Biochemist: The surface in question belongs to a peroxiredoxin from Balneolaceae, one of a family of enzymes that break down peroxides. The binder covers a patch made mostly of loops plus part of one helix, rich in phenylalanine with a few polar and charged neighbours. The binder is a 65-residue minibinder with two helices at the interface.
Target sequence: MSMNKGDRAPEFQLTDTNGDKVTLKEIQAQGQGDTILLFFPLAFSGVCTKEMCTVRDNMKLYNAFKATITAISVDSFFTLKEFKKANNINFTLLSDFNREASKTYGVLYEDYFGMKGVSKRSAFIISPEGKIKYAEVLEDSGQQPDFKAIQNILSGK
Starting binder, the first parent: NMIRDAIENIRIYKRQLRNQIRLLRELIRSGDPGNRAEIEMRIDIIRALAIQLRIVERWLREELQ

Structural biologist: Nothing here has been measured at the bench; the structures and every effect on binding are a model's predictions. In the starting pose, helix 1 of the binder runs past the target's Phe77, Phe78, Phe97 and Met115. Helix 2 covers Leu42, Phe44, Phe78 and Phe113, and its Asp44 and Gln52 add hydrogen bonds.

Biochemist: The first candidate carries Met41Gln, Ala48Val and Ile51Arg, all in helix 2. What do those positions do in the parent?

Structural biologist: Met41 lies against the target's Phe113, Ala48 against Leu42, Phe44 and Ser45, and Ile51 against Phe44. The candidate is far inferior by the score, and the model finds no pose it trusts, so there are no new contacts to read. Charged Arg51 facing an aromatic ring is a plausible culprit, but the three replacements came together. The parent stays.

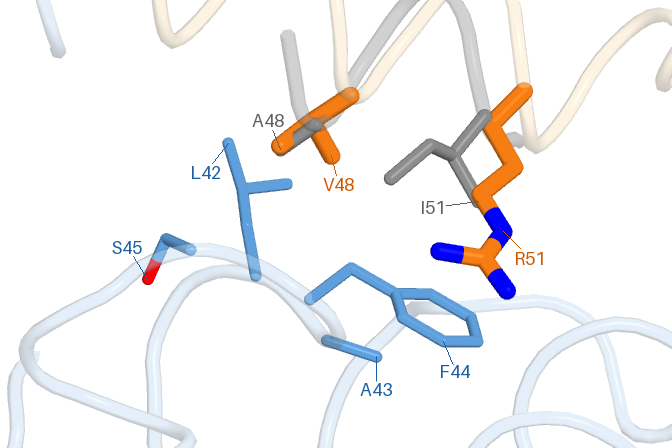
Ala48Val and Ile51Arg near the target's Leu42, Ala43, Phe44 and Ser45, with the old side chains gray, the new ones orange and the target blue. Dashes in these pictures mark polar contacts in a single prediction; a bond that most other predictions lack is treated as absent in the text.

Biochemist: Take Gln52Pro, alone, in the middle of helix 2.

Structural biologist: Gln52 hydrogen-bonds to the backbone of the target's Ala43 and to Asp75, and rests on Thr79. With proline there, the score puts the candidate below the parent: inferior, and not carried forward. Pro52 keeps only the Thr79 contact, and Ala48 loses Phe44. Proline cannot offer those side-chain hydrogen bonds and fits poorly inside a helix, which probably explains the drop.

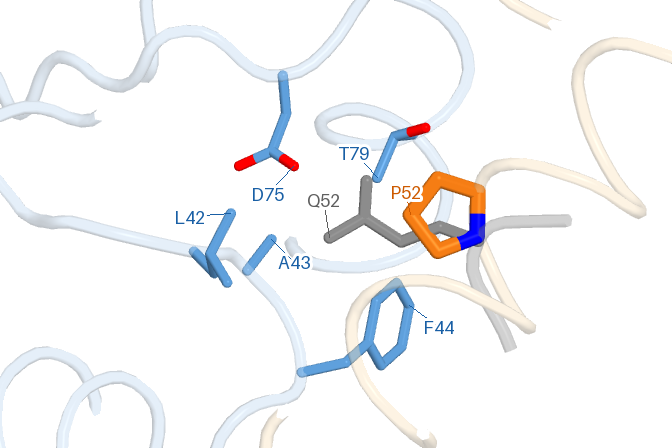
Gln52Pro beside the target's Ala43, Asp75 and Thr79.

Biochemist: Next, Asp44Ser, Gln52Lys and Ile55Thr together.

Structural biologist: Asp44 touches Ser45 and hydrogen-bonds to the backbone of Gly46. Gln52 has the bonds just described, and Ile55 sits on Phe44, Phe78 and Glu82. By the score this candidate is far inferior, again without a reliable pose. Perhaps Thr55, smaller and more polar, covers the two phenylalanines less well, but nothing separates the three effects. The parent is unchanged.

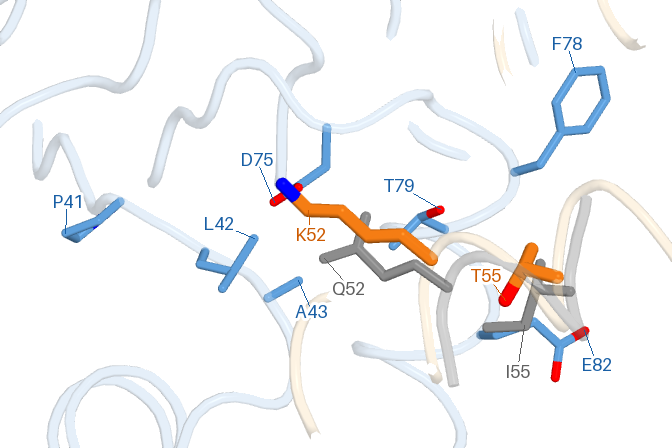
Gln52Lys and Ile55Thr, laid onto the parent's pose, near the target's Asp75, Phe78, Thr79 and Glu82.

Biochemist: What about Met41Gln with Asp44Glu? The second keeps the charge and adds length.

Structural biologist: The old residues are Met41 on Phe113 and Asp44 at Ser45 and Gly46. The pair is inferior by the score, so the parent holds. Gln41 still meets Phe113, while Glu44 only grazes Ser45 and Gly46 and loses the hydrogen bond; Gln16 also lets go of Met115. The longer acid may simply fit this spot less well, though Gln41 shares the blame until tested otherwise.

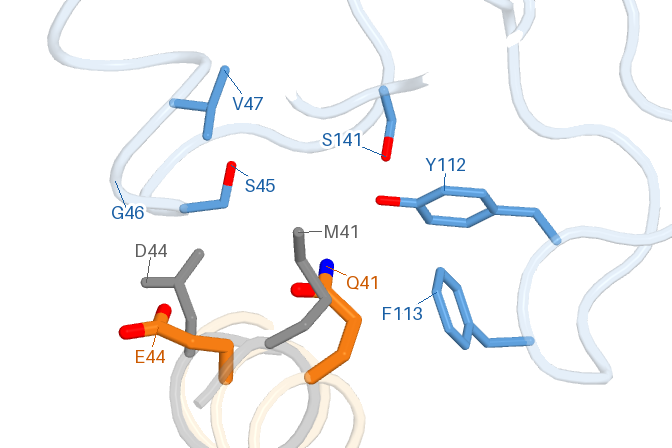
Met41Gln and Asp44Glu near the target's Ser45, Gly46, Tyr112 and Phe113.

Biochemist: Then Asp44Ser, Leu49Ile and Arg58Tyr, all in helix 2.

Structural biologist: Asp44 has its contacts at Ser45 and Gly46, Leu49 brushes Leu42 and Met115, and Arg58 has no lasting partner on the target. The candidate is far inferior by the score, and the prediction gives no dependable pose. Losing the negative charge at 44 may matter, since Asp44Ser has now appeared in two such mixtures, but neither isolates it. The parent remains.

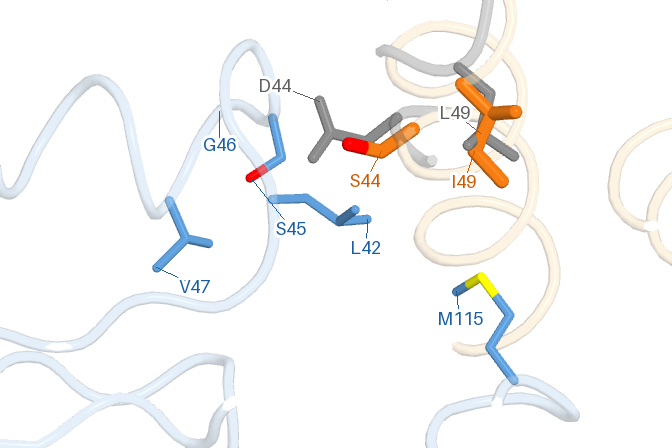
Asp44Ser and Leu49Ile near the target's Leu42, Ser45, Gly46 and Met115.

Biochemist: Another triple in helix 2: Glu38Tyr, Arg42Val and Ala48Val.

Structural biologist: Glu38 touches nothing steadily, Arg42 lies on Phe113, and Ala48 meets Leu42, Phe44 and Ser45. This one is far superior by the score and becomes the parent, all three replacements included. Tyr38 now stacks against Phe113 and hydrogen-bonds to the backbone of Gly114. Val42 just reaches Phe113, and Val48 keeps Ser45. In helix 1, Tyr13 gains a hydrogen bond to the backbone of Ser76, and Ile12 reaches Phe97. Asp44 loses its contacts, so they seem dispensable here. Tyr38's aromatic ring and hydroxyl suit its new partners, yet the gain belongs to the trio.

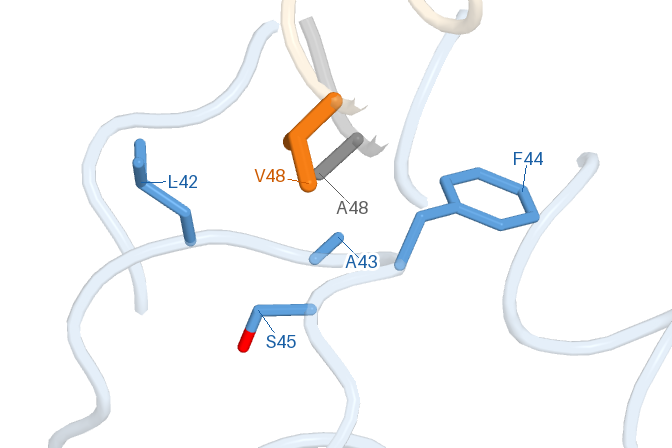
Ala48Val beside the target's Leu42, Phe44 and Ser45.

Biochemist: In that new parent, how does Met41Ile fare by itself?

Structural biologist: Met41 rests on Phe113, and so does its replacement. Even so, the candidate is inferior by the score and is dropped. Tyr13 loses a hydrogen bond to Ser76, and Tyr38 loses the one to Gly114's backbone. Those losses may account for the result; the contact at 41 itself does not.

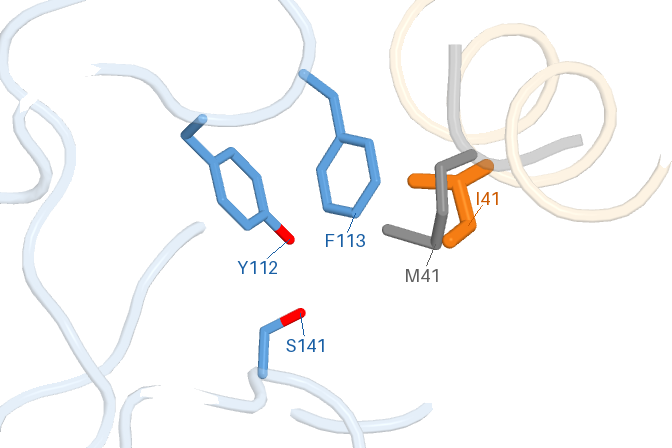
Met41Ile near the target's Tyr112 and Phe113.

Biochemist: Consider Ile12Val in helix 1 with Met41Gln in helix 2.

Structural biologist: Ile12 sits on Phe97 and Met41 on Phe113. The pair is superior by the score, so both replacements go into the parent. Val12 and Gln41 keep the same partners, and nearby Asn9 now also touches Ser76. That is too small a change to explain the gain. It does show that Gln41, present in two earlier losing mixtures, can belong to a better design.

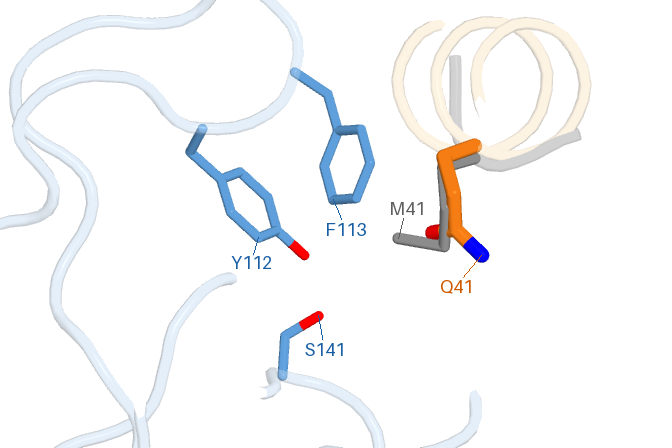
Met41Gln near the target's Tyr112 and Phe113.

Biochemist: Now Met2Gln, near the start of helix 1.

Structural biologist: Met2 lies against Phe77. Scored against the parent, the glutamine version is superior and takes its place. Gln2 touches both Phe77 and Phe78, although Tyr13 gives up one hydrogen bond to Ser76. The likely reason is that glutamine is long enough to cover the rings while its polar end tolerates water.

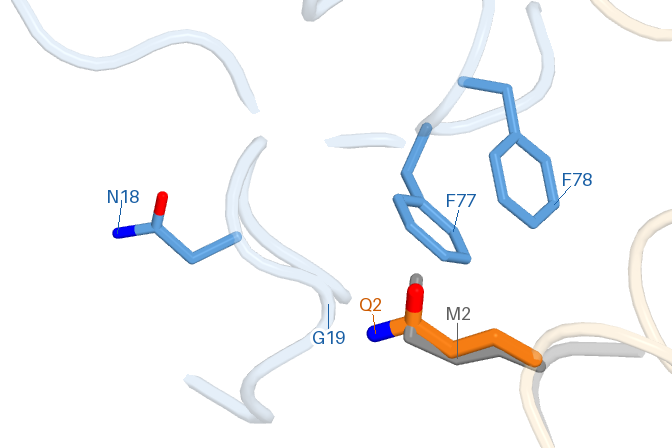
Met2Gln near the target's Asn18, Gly19, Phe77 and Phe78.

Biochemist: Arg36Ala removes a charge near the start of helix 2. Does the target notice?

Structural biologist: Arg36 has no steady contact with the target. By the score the candidate is level with the parent, which is kept. Ala36 touches nothing either, so a neutral result is what one would expect.

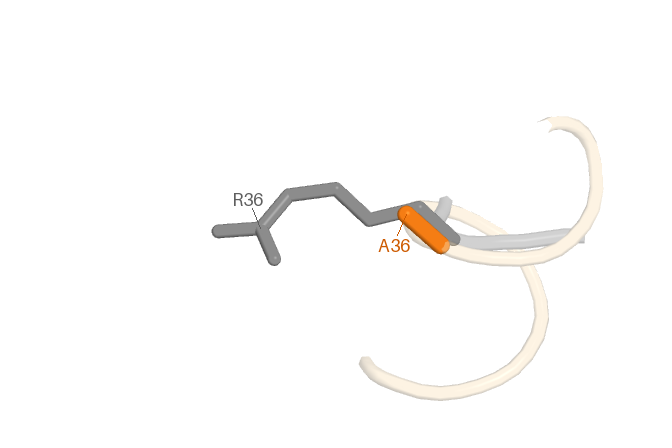
Arg36Ala, with no target residue close enough to be drawn.

Biochemist: Two conservative swaps next: Asp5Glu in helix 1 and Ile45Leu in helix 2.

Structural biologist: Asp5 rests on Phe78, and Ile45 on Tyr112, Phe113 and Met115. The score calls it even, so neither is carried forward. Glu5 reaches Phe77 as well as Phe78, but Leu45 gives up Phe113 and Gln20 loses Met115. Charge and greasiness are preserved, which probably explains why so little changes.

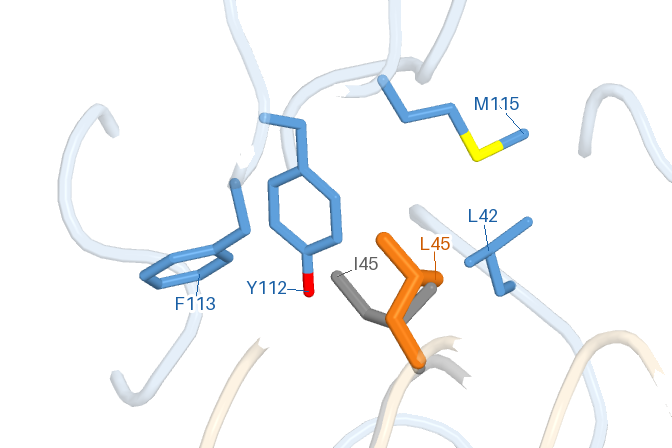
Ile45Leu near the target's Leu42, Tyr112, Phe113 and Met115.

Biochemist: And Asn9Lys with Leu23Asp, both in helix 1?

Structural biologist: Asn9 touches Ser76 and Phe97; Leu23 only skims Phe113 and Gly114. The candidate is far inferior by the score, leaving the parent in place. Lys9 keeps Phe97 but puts a positive charge near the target's Arg99, and Asp23 touches nothing steadily. Asp5, Val12 and Tyr13 each lose a contact too. Repulsion at Arg99 is a reasonable inference, though Asp23 may contribute.

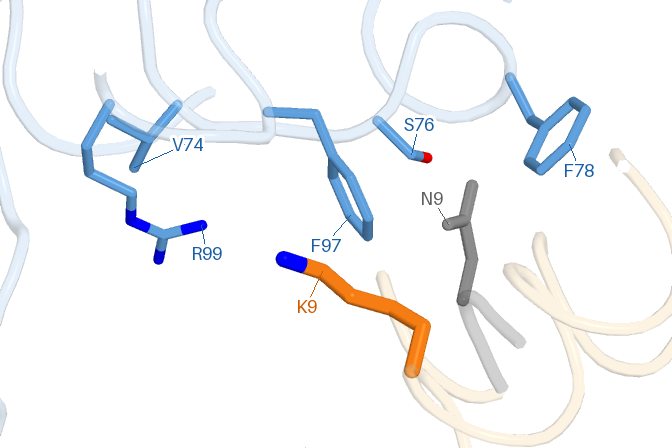
Asn9Lys near the target's Ser76, Phe97 and Arg99.

Biochemist: Arg58His, late in helix 2, is a single replacement.

Structural biologist: Arg58 makes no lasting contact, and the candidate scores about the same as the parent, which stays. His58 finds no partner either, so this position seems to matter little to the predicted interface.

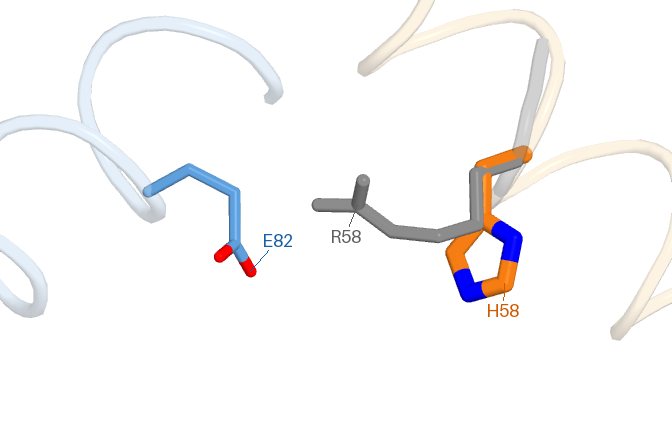
Arg58His, with the target's Glu82 nearby.

Biochemist: Try Tyr13Ile and Gln20Leu, which make two polar positions of helix 1 greasy.

Structural biologist: Tyr13 touches Ser76, hydrogen-bonds to its backbone and also hydrogen-bonds to Thr79. Gln20 hydrogen-bonds to the backbone of Phe113 and rests on Met115. The candidate is far inferior by the score and is not kept. Ile13 has no steady contact, and Leu20 merely brushes Phe113. Neither new side chain can hydrogen-bond, the probable cause, but the pair does not say which loss weighs more.

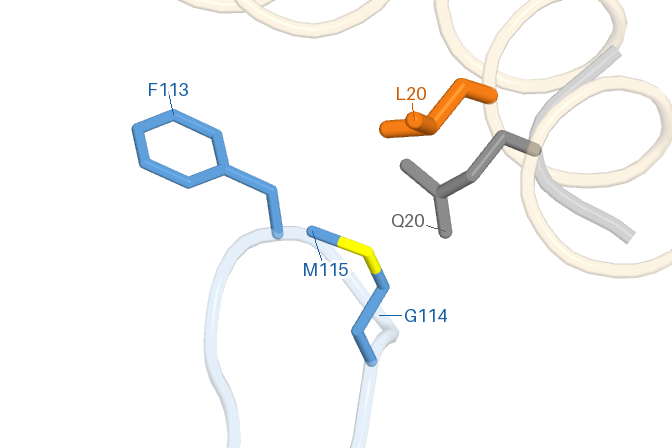
Gln20Leu near the target's Phe113, Gly114 and Met115.

Biochemist: What follows from Asn9Arg, Tyr38Glu and Val42Ile?

Structural biologist: Asn9 contacts Ser76 and Phe97, Tyr38 has Phe113 and Gly114's backbone, and Val42 barely meets Phe113. Against the parent, the trio is far inferior by the score and is set aside. Arg9 stays on Phe97 but, like Lys9, brings positive charge close to Arg99. Glu38 still touches Phe113 without the hydrogen bond to Gly114, and Ile42 changes little. Charge at 9 and the lost tyrosine are both suspects.

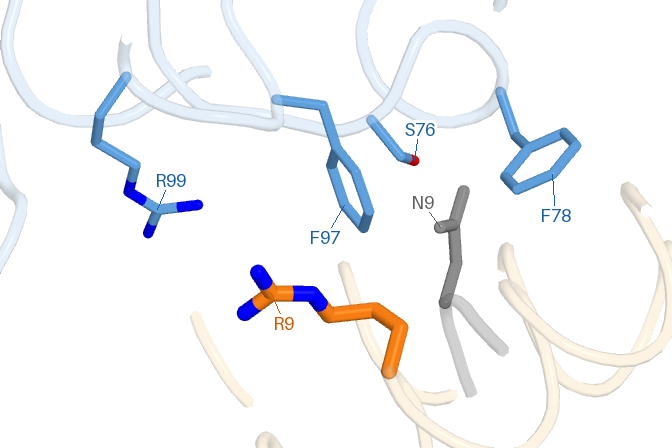
Asn9Arg near the target's Ser76, Phe97 and Arg99.

Biochemist: A related set: Tyr13Ile, Tyr38Glu and Arg47Met.

Structural biologist: Tyr13 and Tyr38 have the contacts already described, while Arg47 skims Phe44. This candidate too is far inferior by the score, and the parent survives. Ile13 and Met47 hold nothing steadily, and Glu38 keeps Phe113 but not the bond to Gly114. Losing the hydrogen bonds of two tyrosines is the likeliest reason, with their separate shares unknown.

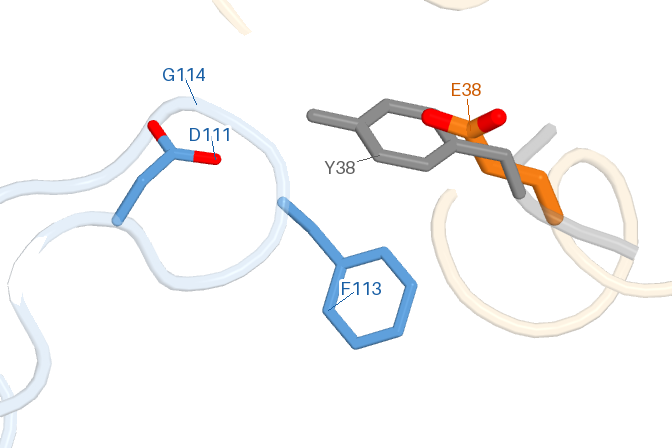
Tyr38Glu near the target's Asp111, Phe113 and Gly114.

Biochemist: Asp5Phe would place an aromatic ring of the binder beside phenylalanines of the target.

Structural biologist: Asp5 sits on Phe78. Phe5 is inferior by the score and is not adopted, even though it touches both Phe77 and Phe78 and Tyr13 gains a hydrogen bond to Ser76. The contacts do not explain that result; they only show that more touching need not mean a better prediction.

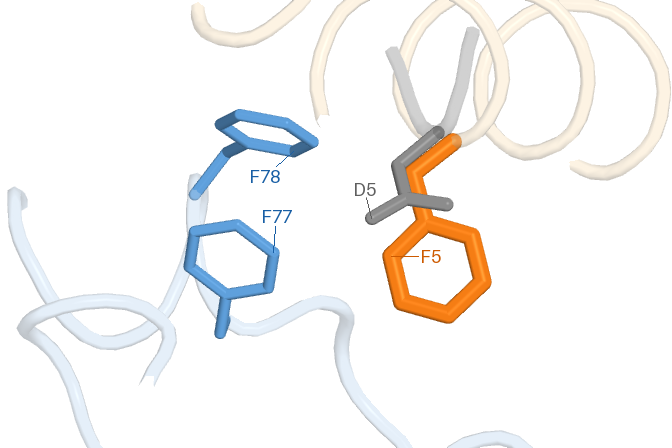
Asp5Phe near the target's Phe77 and Phe78.

Biochemist: Back to helix 2, with Gln52Ser alone.

Structural biologist: Gln52 still bonds to Ala43's backbone and Asp75, and rests on Thr79. The serine candidate is superior by the score and becomes the parent. Ser52 gives up both of those bonds but touches Thr79 and hydrogen-bonds to it. Elsewhere, Tyr13 adds Phe97, Ile45 adds Leu42, and Gln20 gains a bond to Met115's backbone, while Asp5 and Gln16 lose contacts. A small polar side chain appears to suit Thr79, though the mixed contacts do not fully account for the gain.

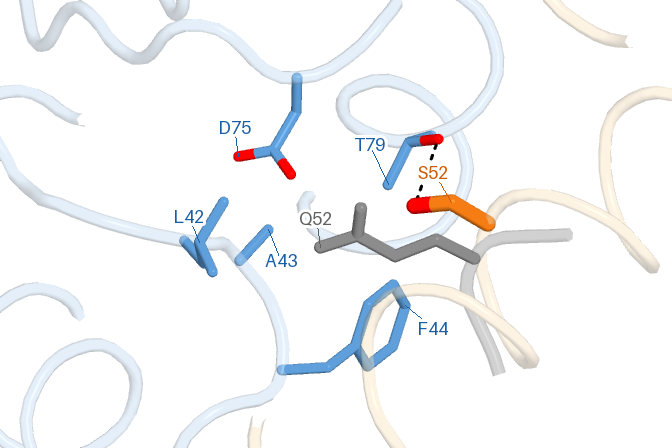
Gln52Ser near the target's Ala43, Asp75 and Thr79.

Biochemist: Gln2Ile, Val48Ser and Ile51Asn come as a set.

Structural biologist: Gln2 touches Phe77, Val48 covers Leu42, Phe44 and Ser45, and Ile51 sits on Phe44. The set is inferior by the score, so the parent stands. Ile2 meets Phe77 and Phe78, but Ser48 keeps only Leu42 and Asn51 barely reaches Phe44. Less greasy cover over Phe44 is the probable reason, with the three effects unseparated.

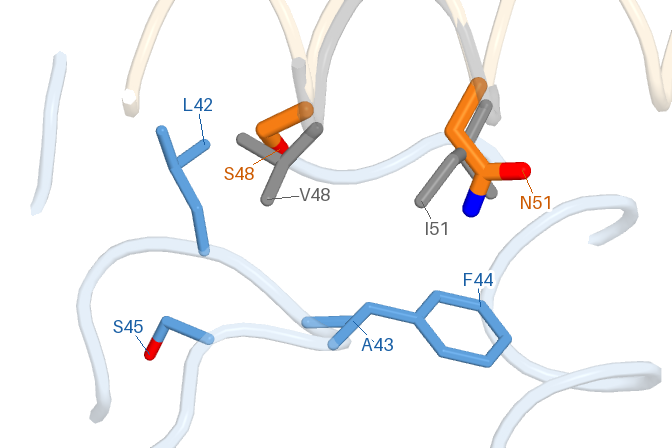
Val48Ser and Ile51Asn near the target's Leu42, Phe44 and Ser45.

Biochemist: Which design stands at the end, then?

Structural biologist: The parent with Met2Gln, Ile12Val, Glu38Tyr, Met41Gln, Arg42Val, Ala48Val and Gln52Ser, which is far superior to the starting design by the score.
Final binder: NQIRDAIENIRVYKRQLRNQIRLLRELIRSGDPGNRAYIEQVIDIIRVLAISLRIVERWLREELQ

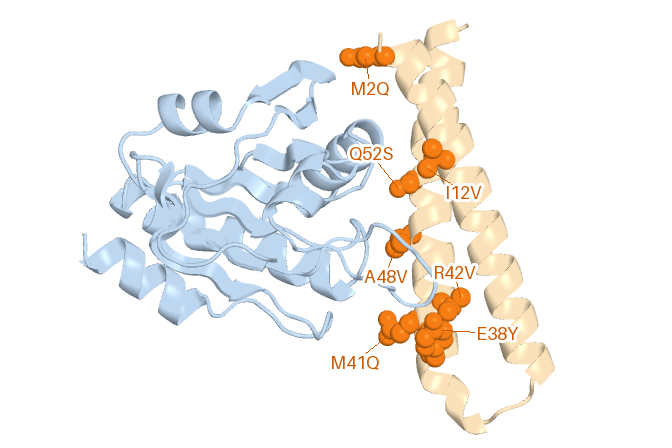
The whole final complex, with the target pale blue, the binder pale orange and the side chains that differ from the start shown as orange spheres.

Biochemist: What does this target want from a binder?

Structural biologist: The predictions favor greasy side chains in helix 2 over the target's Leu42, Phe44 and Phe78: Val48, Ile51 and Ile55, with Trp59 in place but never varied. Polar or charged substitutes at 51 appear only in losing mixtures. Position 45 accepts isoleucine or leucine.

Around that core they favor side chains that hydrogen-bond: Tyr13 to Ser76 and Thr79, Gln20 to the backbone of Phe113 and Met115, and Tyr38 to that of Gly114 while covering Phe113. Replacing these always came in combinations, so their individual weights stay uncertain. Serine at 52 is preferred to glutamine, and proline there is best avoided. Glutamine does well at 2, and at 41 it belongs to a better pair, while isoleucine at 41 does not help.

Near Arg99, keep position 9 neutral; both positive replacements sit in far inferior mixtures. At 5, keep a small acid rather than phenylalanine. Asp44 is less clear: its replacements appear only in losing sets, yet the design improves even as its contacts fade. Positions 36 and 58 touch nothing steadily, and the single changes tried there make little difference.